Mutating an antibody against a RelE/ParE family toxin

The surface this antibody covers is mostly helical, with a stretch of strand and a little loop at its edges, and it mixes acidic side chains with histidines and hydrophobic patches. It belongs to a type II toxin-antitoxin system RelE/ParE family toxin from Verrucomicrobiota, possibly one domain of the full protein. Every structure and every effect described here comes from computational prediction, not from measurement.

Target sequence: MAEEQFRVVFTERAGADLEDIVGYWSDRNDPERGVQYAHDLPHEAVRTLSRPSEARSGGYLLRSDYPEVEELSVFKRSYRILYLVKESEVEVEVLRFWPSRRDEPFQGRQRR

Starting antibody Fv: VH: EVQLVESGGGLVQPGGSLRLSCAASGFTVSDYTIHWVRQAPGKGLEWVASINLRLDDTSYADSVKGRFTISADTSKNTAYLQMNSLRAEDTAVYYCARLGDKYRFYWGQGTLVTVSS VL: DIQMTQSPSSLSASVGDRVTITCRASQSISKFLAWYQQKPGKAPKLLIYSATKLQSGVPSRFSGSRSGTDFTLTISSLQPEDFATYYCQQIFVIPVTFGQGTKVEIK

Predicted starting complex, target first:
């Protein structure tokens, strides 16, 4: 009675977001908090989104150009994990680790 | 100033139990993720368990899940690894480690656990 | 889980040789990789963090590099005290995983 699990993979942009989080907290003179968040975010993504019921229950980004992108709010809504469910590959692709204090993601262009 | 000191290792028979301690100084154990990593004689490093008290979260390697329990006592600034139903393959040096500000581990000195008849 | 494939498992080299050890991650881990040196009876000693950054107090003959999911530790001129086992470690996700190790023997 084992639930089929999604493989959770990460884009290079998601990794870059973690580096930015480390930098943000380092600039606030709390570099260890930044490292701790950068460690906790991928772990939470794997722990939660590897379960299909949890991955399919994500919120959609209704105000973006990418309506298939889902989100998981974590750490008392401090961060949003933005991801795609790829049913045919049996995987979840984590696209971004998005601080909740930023503008809404995917508003018609990339970060530039 | 960051120090981690493991203790509680020793010789134990298969099926027995041991509790390892990781006494922390120079930081507050509740502020960081604490890990246990082991190394069997002549073998490589294997992650065993982690505790994150900020998130009230624990994780275990499949090889120890259901037998080992990681915990901490913030009043003693100490993390623990309770090891039950020990097997010969659990024989190893056990290190505790803390995630640090350079996205790396600070390691203790290790404590030897030997499981044999 | 993220697999770290480290090679070679062992090597022998002469003092002064350039030594290269590689690790490949089974998926992107960005730059969240560390290299350790371990001598018998001792805890691992950090050499390189964040894939390329030299830890304080580590000799400059050690360097790390990254190309995608391929990571390399280089010792530019091997010294007698460099006899040890070397490990890569990813700390991007739990379970934290290590390469299998590379034993460097000095001839």
């Amino acid at each position: 009675m084992a639930e089929e699990q999604f493989r959770v993979v990460f884009t290079e942009r998601a990794g870059a977001d973690l580096e930015d989080i480390v930098g943000y907290w380092s600039d606030r003179n709390d570099p260890e908090r930044g490292v701790q968040y950068a460690h906790d975010l991928p772990h939470e993504a794997v722990r939660t989104l590897s379960r299909p019921s949890e991955a399919r229950s994500g919120g959609y980004l209704l105000r973006s150009d990418y309506p298939e992108v889902e989100e998981l709010s974590v750490f008392k809504r401090s961060y949003r994990i933005l991801y795609l469910v790829k049913e045919s590959e049996v995987e979840v692709e984590v696209l971004r680790f998005w601080p909740s204090r930023r503008d809404e993601p995917f508003q018609g262009r990339q970060r530039r | 100033e960051v120090q981690l000191v493991e203790s509680g290792g020793g010789l134990v028979q298969p099926g027995g139990s041991l509790r390892l301690s990781c006494a922390a100084s120079g930081f507050t154990v509740s502020d960081y993720t604490i890990h246990w990593v082991r190394q069997a004689p002549g073998k490589g490093l294997e992650w065993v368990a982690s505790i994150n008290l900020r998130l009230d979260d624990t994780s275990y390697a499949d090889s120890v899940k259901g037998r080992f329990t990681i915990s901490a006592d913030t009043s003693k600034n100490t993390a623990y690894l309770q090891m039950n139903s020990l097997r010969a393959e659990d024989t190893a040096v056990y290190y505790c480690a803390r995630l640090g500000d350079k996205y790396r581990f600070y390691w203790g000195q290790g404590t030897l656990v030997t499981v044999s008849s | 889980d993220i697999q770290m494939t480290q090679s070679p498992s062992s090597l022998s080299a002469s003092v002064g040789d350039r030594v290269t050890i590689t690790c490949r991650a089974s998926q992107s881990i960005s730059k969240f990789l560390a290299w350790y040196q371990q001598k018998p009876g001792k805890a691992p000693k950090l050499l390189i963090y964040s894939a390329t950054k030299l830890q304080s107090g580590v000799p400059s003959r050690f360097s790390g590099s990254r190309s995608g999911t391929d990571f390399t530790l280089t010792i530019s001129s091997l010294q007698p005290e460099d006899f040890a086992t070397y490990y890569c470690q990813q700390i991007f996700v739990i379970p934290v995983t290590f390469g299998q190790g590379t034993k460097v023997e000095i001839k």

Numbering runs sequentially along each chain. At the start, the heavy-chain loops lie along the target helix bearing E32, V35, Q36, H39, D40 and H43. The light chain covers target V8 to E19 and reaches across to target P42, H43 and V46. Each mutant is made from, and compared with, the best design so far, called the incumbent.

What does heavy-chain N52L, in CDR-H2, do to the starting design?

Result: The mutant ranks about the same, and N52 stays. The asparagine donates a hydrogen bond to target D40, whereas leucine cannot and rests against target H43. A nonpolar contact may be making up for the polar one, or neither may matter much.

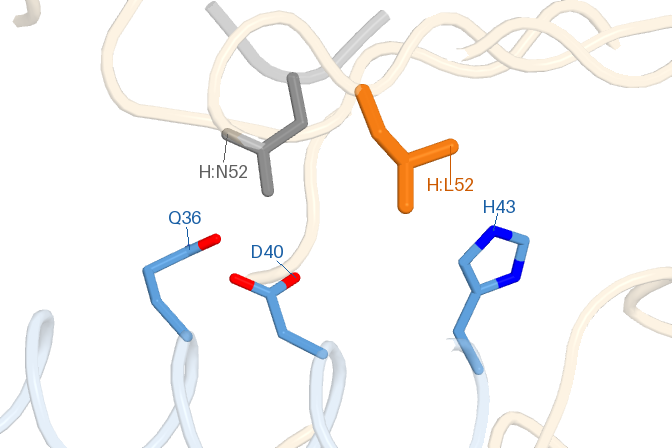
Heavy-chain N52L near target Q36, D40 and H43, with the old side chain gray, the new one orange and target residues blue. Throughout, dashed lines are the polar contacts of just the one model drawn; the text goes by what most predictions agree on, which may be fewer bonds.

How does the design respond to heavy-chain Y103E, in CDR-H3?

Result: Predicted binding is essentially unchanged, and the mutation is not kept. The tyrosine lies against target V35, A38 and H39 and hydrogen-bonds to the backbone of the latter two. Glutamate only grazes target V22 and V35, while light-chain F32 gains contact with target A38. The tyrosine apparently contributes less than its contacts suggest.

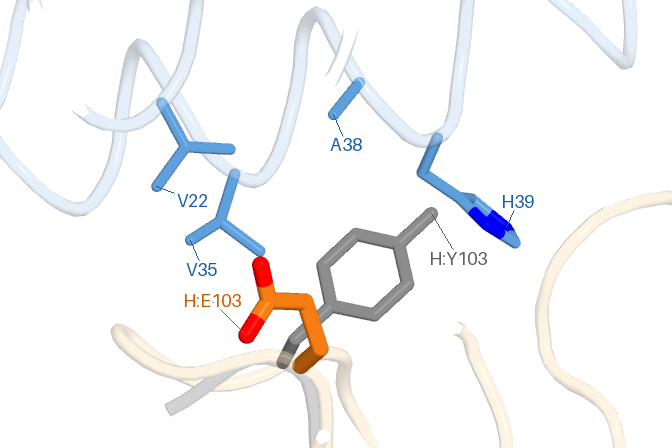
Heavy-chain Y103E with target V22, V35, A38 and H39.

What follows from heavy-chain T28S/K102R, in CDR-H1 and CDR-H3?

Result: The ranking holds steady, and the incumbent remains. Neither position makes a lasting contact with the target before or after, so these conservative swaps have little to act on. Heavy-chain Y103 picks up target V22, without evident benefit.

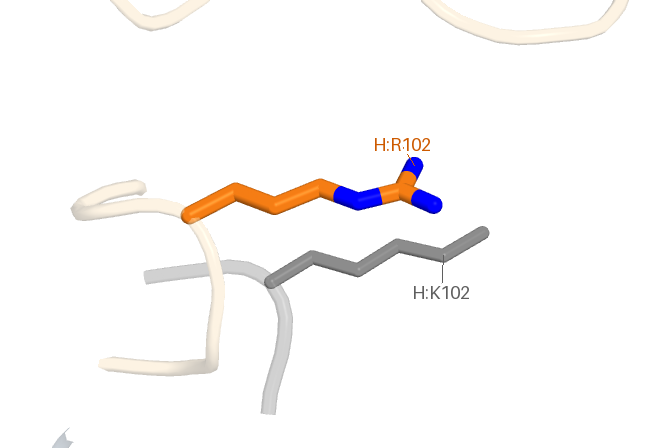
Heavy-chain K102R, with no target residue close enough to be drawn.

What is the effect of heavy-chain Y103I?

Result: It is predicted to improve binding, and this mutant becomes the incumbent. Isoleucine keeps the contact with target V35 and gives up the tyrosine's hold on target A38 and H39. Target H39 changes partners, losing its hydrogen bond to the backbone of light-chain I91 while gaining one to heavy-chain H35 and settling against heavy-chain T33. Heavy-chain D101 also comes to rest on target P31.

A compact hydrophobic side chain plausibly suits the target valine while leaving room for this rearrangement. Removing the ring seems insufficient by itself, since glutamate does that too and brings no gain.

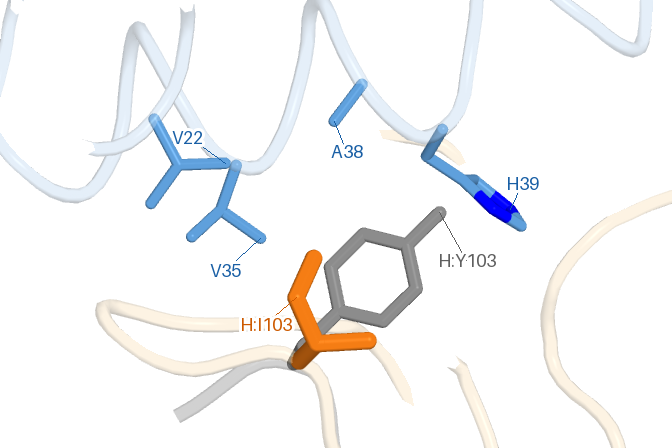
Heavy-chain Y103I with target V22, V35, A38 and H39.

How does heavy-chain G100S fare together with light-chain S28P?

Result: The pair ranks lower and is discarded. In CDR-L1, proline lies against target T11 and E12 but cannot make the serine's hydrogen bond to E12. In CDR-H3, the new serine has only a faint contact with the target, much like the glycine. Heavy-chain I103 gains target V22, but heavy-chain T33 loses target Q36 and H39, heavy-chain H35 loses its bond to H39, and heavy-chain D101 approaches the like charge of target E32. Both mutations restrict the backbone, and either could be responsible.

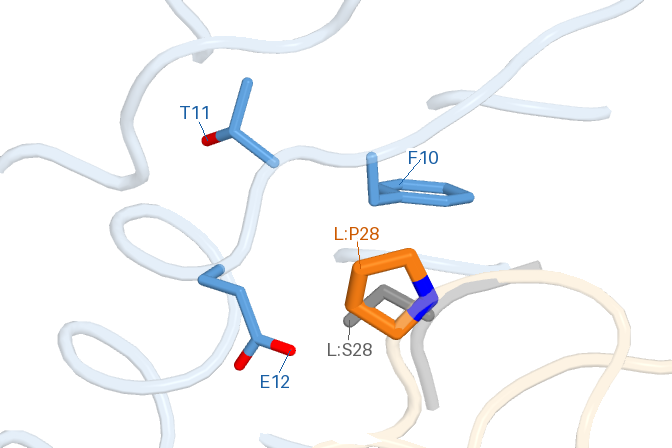
Light-chain S28P with target F10, T11 and E12.

What happens with heavy-chain D101T alone?

Result: The mutation is predicted to destabilize the complex, so D101 stays. The aspartate touches target P31, while the threonine sits against target E32 instead. Removing a negative charge near a glutamate might be expected to help. The shift away from P31 may outweigh that, although the contacts offer no firm explanation.

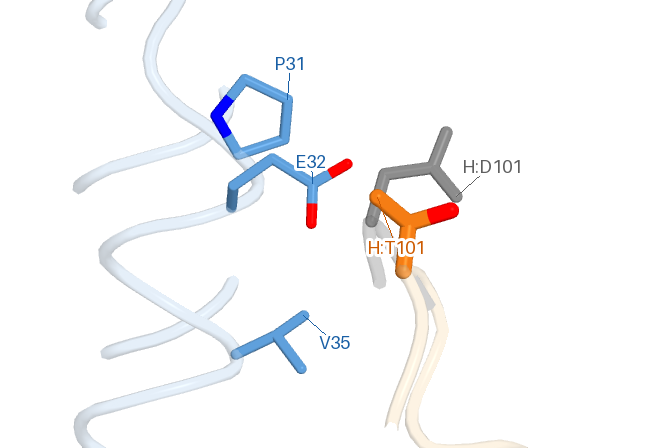
Heavy-chain D101T with target P31, E32 and V35.

And if heavy-chain D101T is combined with light-chain K31I?

Result: This mutant also ranks lower and is dropped. The threonine again trades target P31 for E32. In CDR-L1, isoleucine keeps the lysine's contact with target E19 but cannot form its salt bridge, and heavy-chain T33 loses its hydrogen bond to target Q36. Because heavy-chain D101T already lowers the ranking alone, the lost salt bridge need not be the cause.

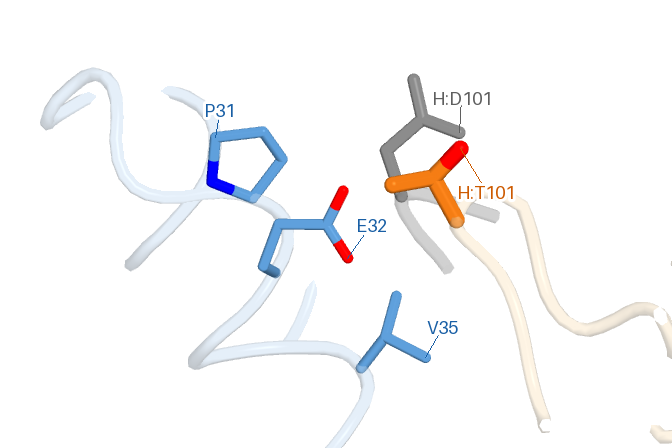
Heavy-chain D101T, from the double mutant, with target P31, E32 and V35.

What comes of light-chain Q27F/S30R, both in CDR-L1?

Result: The combination is predicted to impair binding severely, and it is rejected. The glutamine hydrogen-bonds to the backbone of target V8 and F10 and lies against V9, while phenylalanine merely touches F10. The serine contacts target G15 and bonds to E19. Arginine covers target G15 and A16 and forms salt bridges with E12 and E19.

Farther away, target H39 leaves heavy-chain T33 and H35 and returns to light-chain I91. Heavy-chain I103 loses target V35, and heavy-chain D101 nears the like-charged target E32. The new salt bridges evidently do not offset this disruption, but which mutation causes it is unresolved.

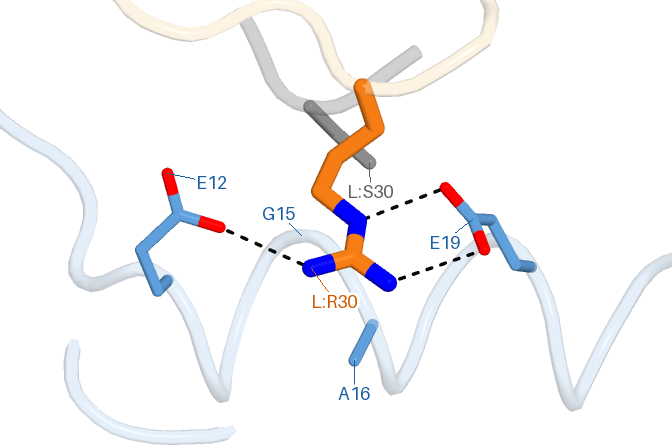
Light-chain S30R with target E12, G15, A16 and E19.

Where does heavy-chain L55Y/L99T rank?

Result: It ranks lower, and both leucines are retained. In CDR-H2, tyrosine touches target F75 just as leucine does. In CDR-H3, threonine keeps target H39 and adds a hydrogen bond to Q36, but gives up the leucine's contact with V35. Heavy-chain D101 also moves against target E32. Uncovering the hydrophobic valine is a plausible cost, though the two mutations are not separated.

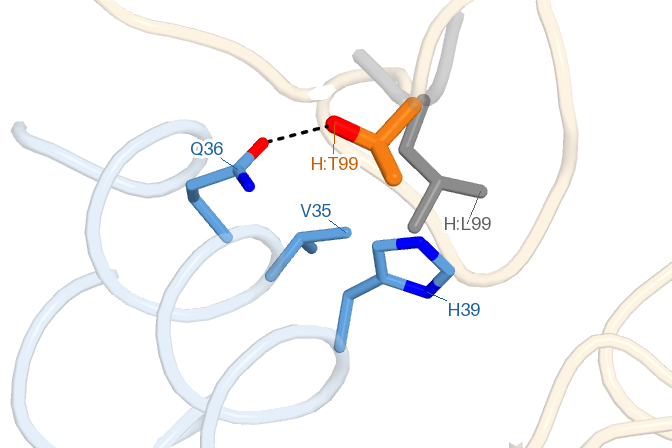
Heavy-chain L99T with target V35, Q36 and H39.

What does heavy-chain Y32I do in combination with light-chain S30H?

Result: The pair is predicted to stabilize the complex, and both mutations join heavy-chain I103 in the new incumbent. In CDR-H1, isoleucine gives up the tyrosine's hydrogen bond and contact with target E32 but stays against Q36, which gains a bond to the backbone of heavy-chain T33.

Where the light-chain serine reaches only target G15 and E19, histidine hydrogen-bonds to both E12 and E19 and lies across G15 and A16. Those small residues leave a shallow space between the glutamates that should suit a flat, polar ring. This comparison alone cannot divide the credit.

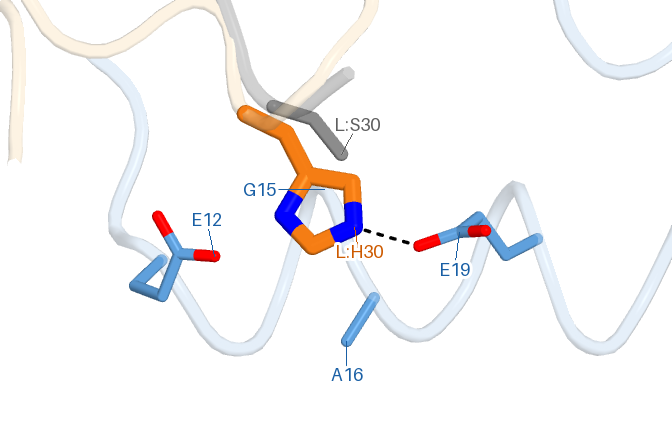
Light-chain S30H with target E12, G15, A16 and E19.

How does light-chain K31I do by itself on this incumbent?

Result: Predicted binding stays level, and K31 remains. The lysine now only brushes target E19, so there is no salt bridge to lose. Isoleucine makes contact with that glutamate while light-chain F32 loses it, which looks like an even exchange.

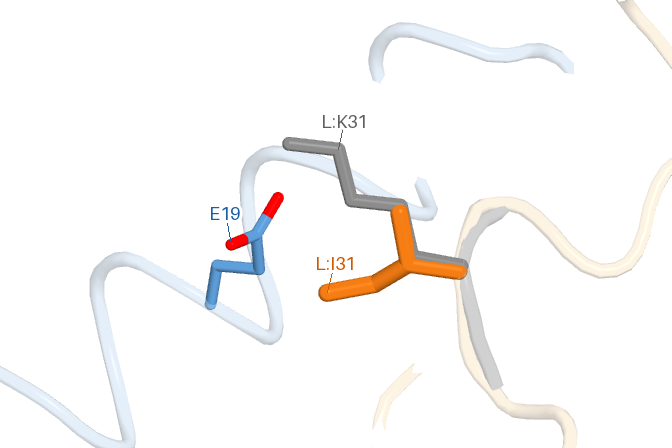
Light-chain K31I with target E19.

What about heavy-chain I32D/N52P?

Result: The mutant ranks alongside the incumbent and does not replace it. Aspartate hardly reaches target Q36, and the backbone bond from heavy-chain T33 to that residue disappears. Proline trades the asparagine's bond to target D40 for contact with H43, as leucine does at this position. Heavy-chain L55 also gains target H43, while light-chain I94 loses target H39. Both mutated positions appear tolerant.

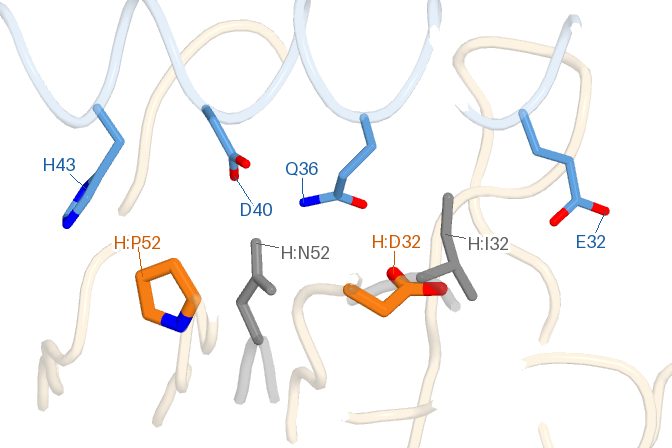
Heavy-chain I32D/N52P with target E32, Q36, D40 and H43.

What is the outcome of heavy-chain I32Y with light-chain K31I?

Result: No clear change in binding is predicted, and neither mutation is adopted. The restored tyrosine regains its hydrogen bond to target E32 in place of the contact with Q36, and the light-chain isoleucine again meets target E19. Heavy-chain T33 loses its backbone bond to target Q36, and light-chain Q27 its bond to target V8. Since light-chain K31I is also neutral alone, the tyrosine seems to cost little. That points to light-chain S30H as the likelier source of the earlier paired gain.

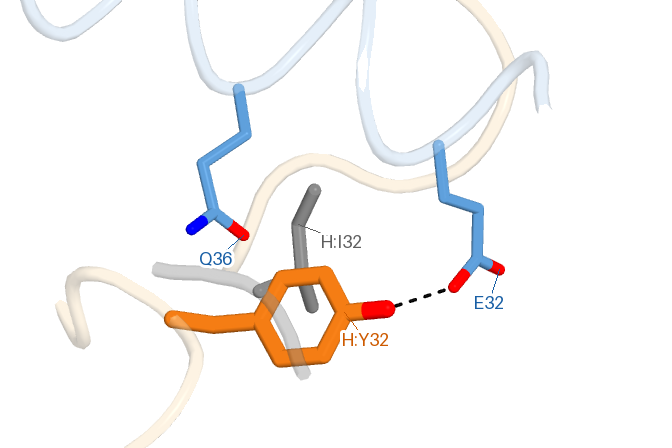
Heavy-chain I32Y with target E32 and Q36.

How does heavy-chain D101T behave on the present incumbent?

Result: This time the ranking is about even, and D101 is kept. Threonine stays on target P31, like the aspartate, whereas in both lower-ranking mutants it shifts to E32. Placement may therefore matter more here than charge, and the same mutation can act differently as its surroundings change.

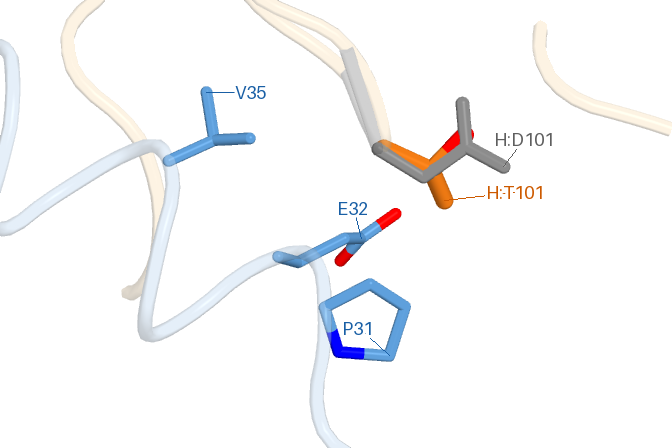
Heavy-chain D101T in the updated design, with target P31, E32 and V35.

What does heavy-chain I32Y/T33A bring?

Result: The predicted stability of the complex is much the same, so the incumbent stands. Tyrosine bonds to target E32 and keeps contact with Q36. Alanine loses the threonine's hydrogen bonds to target Q36 and only skims H39. Heavy-chain H35 loses its close fit against target H39, while heavy-chain D57 gains contact with target H43. The threonine's contacts seem dispensable, at least with the tyrosine present.

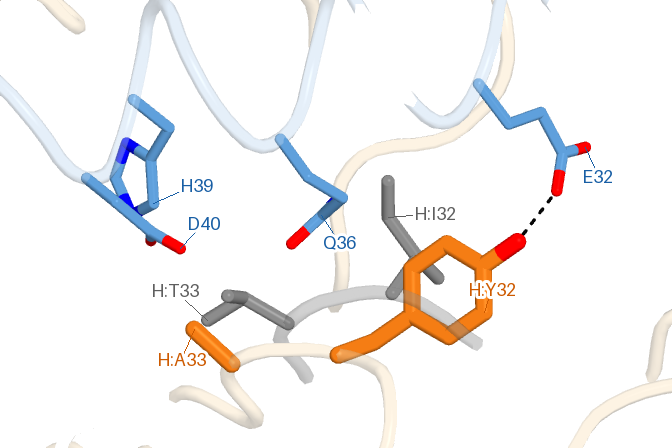
Heavy-chain I32Y/T33A with target E32, Q36, H39 and D40.

What is the consequence of light-chain F92R, in CDR-L3?

Result: The mutant ranks far lower and is rejected. Phenylalanine sits in a hydrophobic patch formed by target F10, L18 and P42, and arginine retains only F10. Light-chain V93 gains target V46, and heavy-chain D101 loses target P31. The likely cause is that a flexible, charged side chain fills this patch poorly and is costly to bury without a partner. With only one mutation, the loss can be assigned to this position.

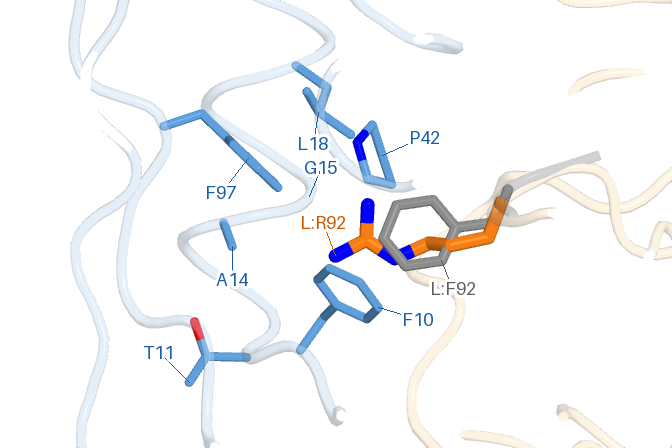
Light-chain F92R with target F10, T11, A14, G15, L18, P42 and F97.

How does light-chain I94V, in the same loop, compare?

Result: It is predicted to leave binding much as it is, and I94 stays. Valine, shorter by one carbon, keeps target H43 but no longer reaches H39. Heavy-chain H35 also loosens against target H39. A slightly smaller hydrophobic side chain appears adequate here.

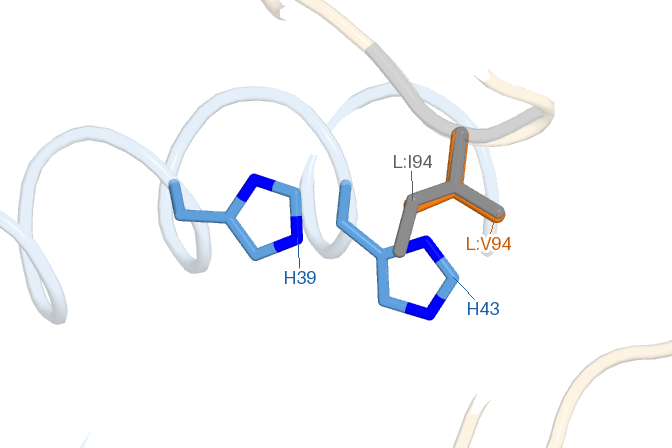
Light-chain I94V with target H39 and H43.

What does heavy-chain S59G, in CDR-H2, change?

Result: The ranking hardly moves, and the serine is retained. It has only a marginal contact with target H43, and glycine has no steady contact at all, consistent with a peripheral position. Heavy-chain H35 again loosens against target H39 without a clear penalty.

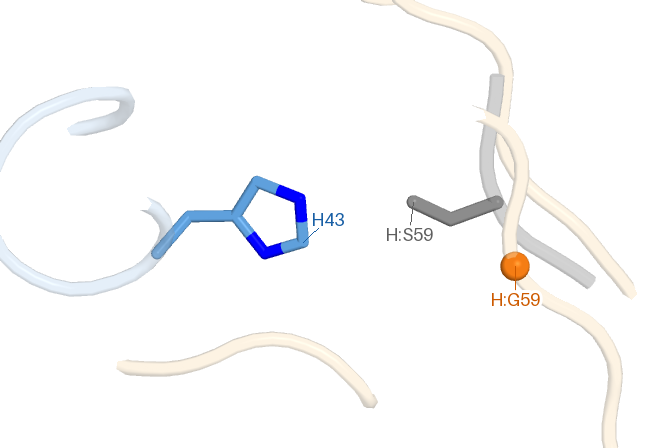
Heavy-chain S59G with target H43.

The best design overall carries heavy-chain Y32I/Y103I and light-chain S30H. It ranks far higher than the start, and its interface is predicted with confidence, although whether it really binds is unknown.

Final antibody Fv: VH: EVQLVESGGGLVQPGGSLRLSCAASGFTVSDITIHWVRQAPGKGLEWVASINLRLDDTSYADSVKGRFTISADTSKNTAYLQMNSLRAEDTAVYYCARLGDKIRFYWGQGTLVTVSS VL: DIQMTQSPSSLSASVGDRVTITCRASQSIHKFLAWYQQKPGKAPKLLIYSATKLQSGVPSRFSGSRSGTDFTLTISSLQPEDFATYYCQQIFVIPVTFGQGTKVEIK

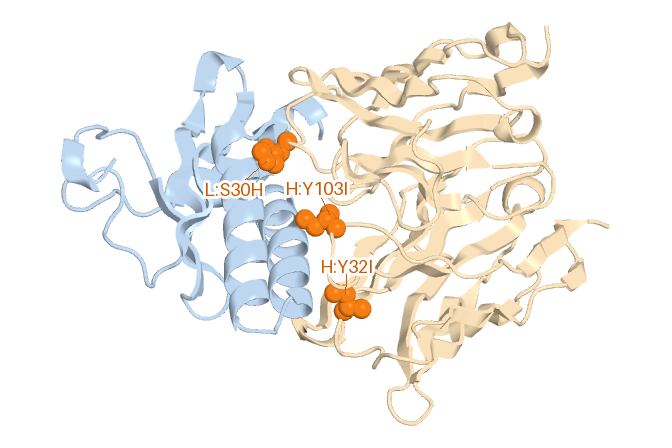
The whole final complex, with the target pale blue, the binder pale orange and the side chains that differ from the start shown as orange spheres.

The predictions favor hydrophobic cover in two places. Target F10, L18 and P42 suit the aromatic ring of light-chain F92, where arginine causes a large predicted loss. Target V22 and V35 suit a compact aliphatic residue at heavy-chain 103, with isoleucine preferred to tyrosine or glutamate. Heavy-chain L99 probably helps by covering target V35 and H39, and the higher-ranking designs have H39 hydrogen-bonded to heavy-chain H35.

On the acidic side, the favored design places histidine at light-chain 30, bridging target E12 and E19, and keeps light-chain Q27 beside the target strand. Salt bridges link light-chain R66 to target E12, heavy-chain R98 to target E32 and heavy-chain R54 to target D40, though none is tested by mutation. Heavy-chain 32, 33, 52 and 59 and light-chain 31 and 94 look more forgiving.

The predictions argue against putting charge into the hydrophobic patch under light-chain 92, and against changes that shift heavy-chain 101 from target P31 toward E32. They also discourage light-chain Q27F/S30R and heavy-chain L55Y/L99T, two pairs whose new polar contacts fail to make up for what is lost.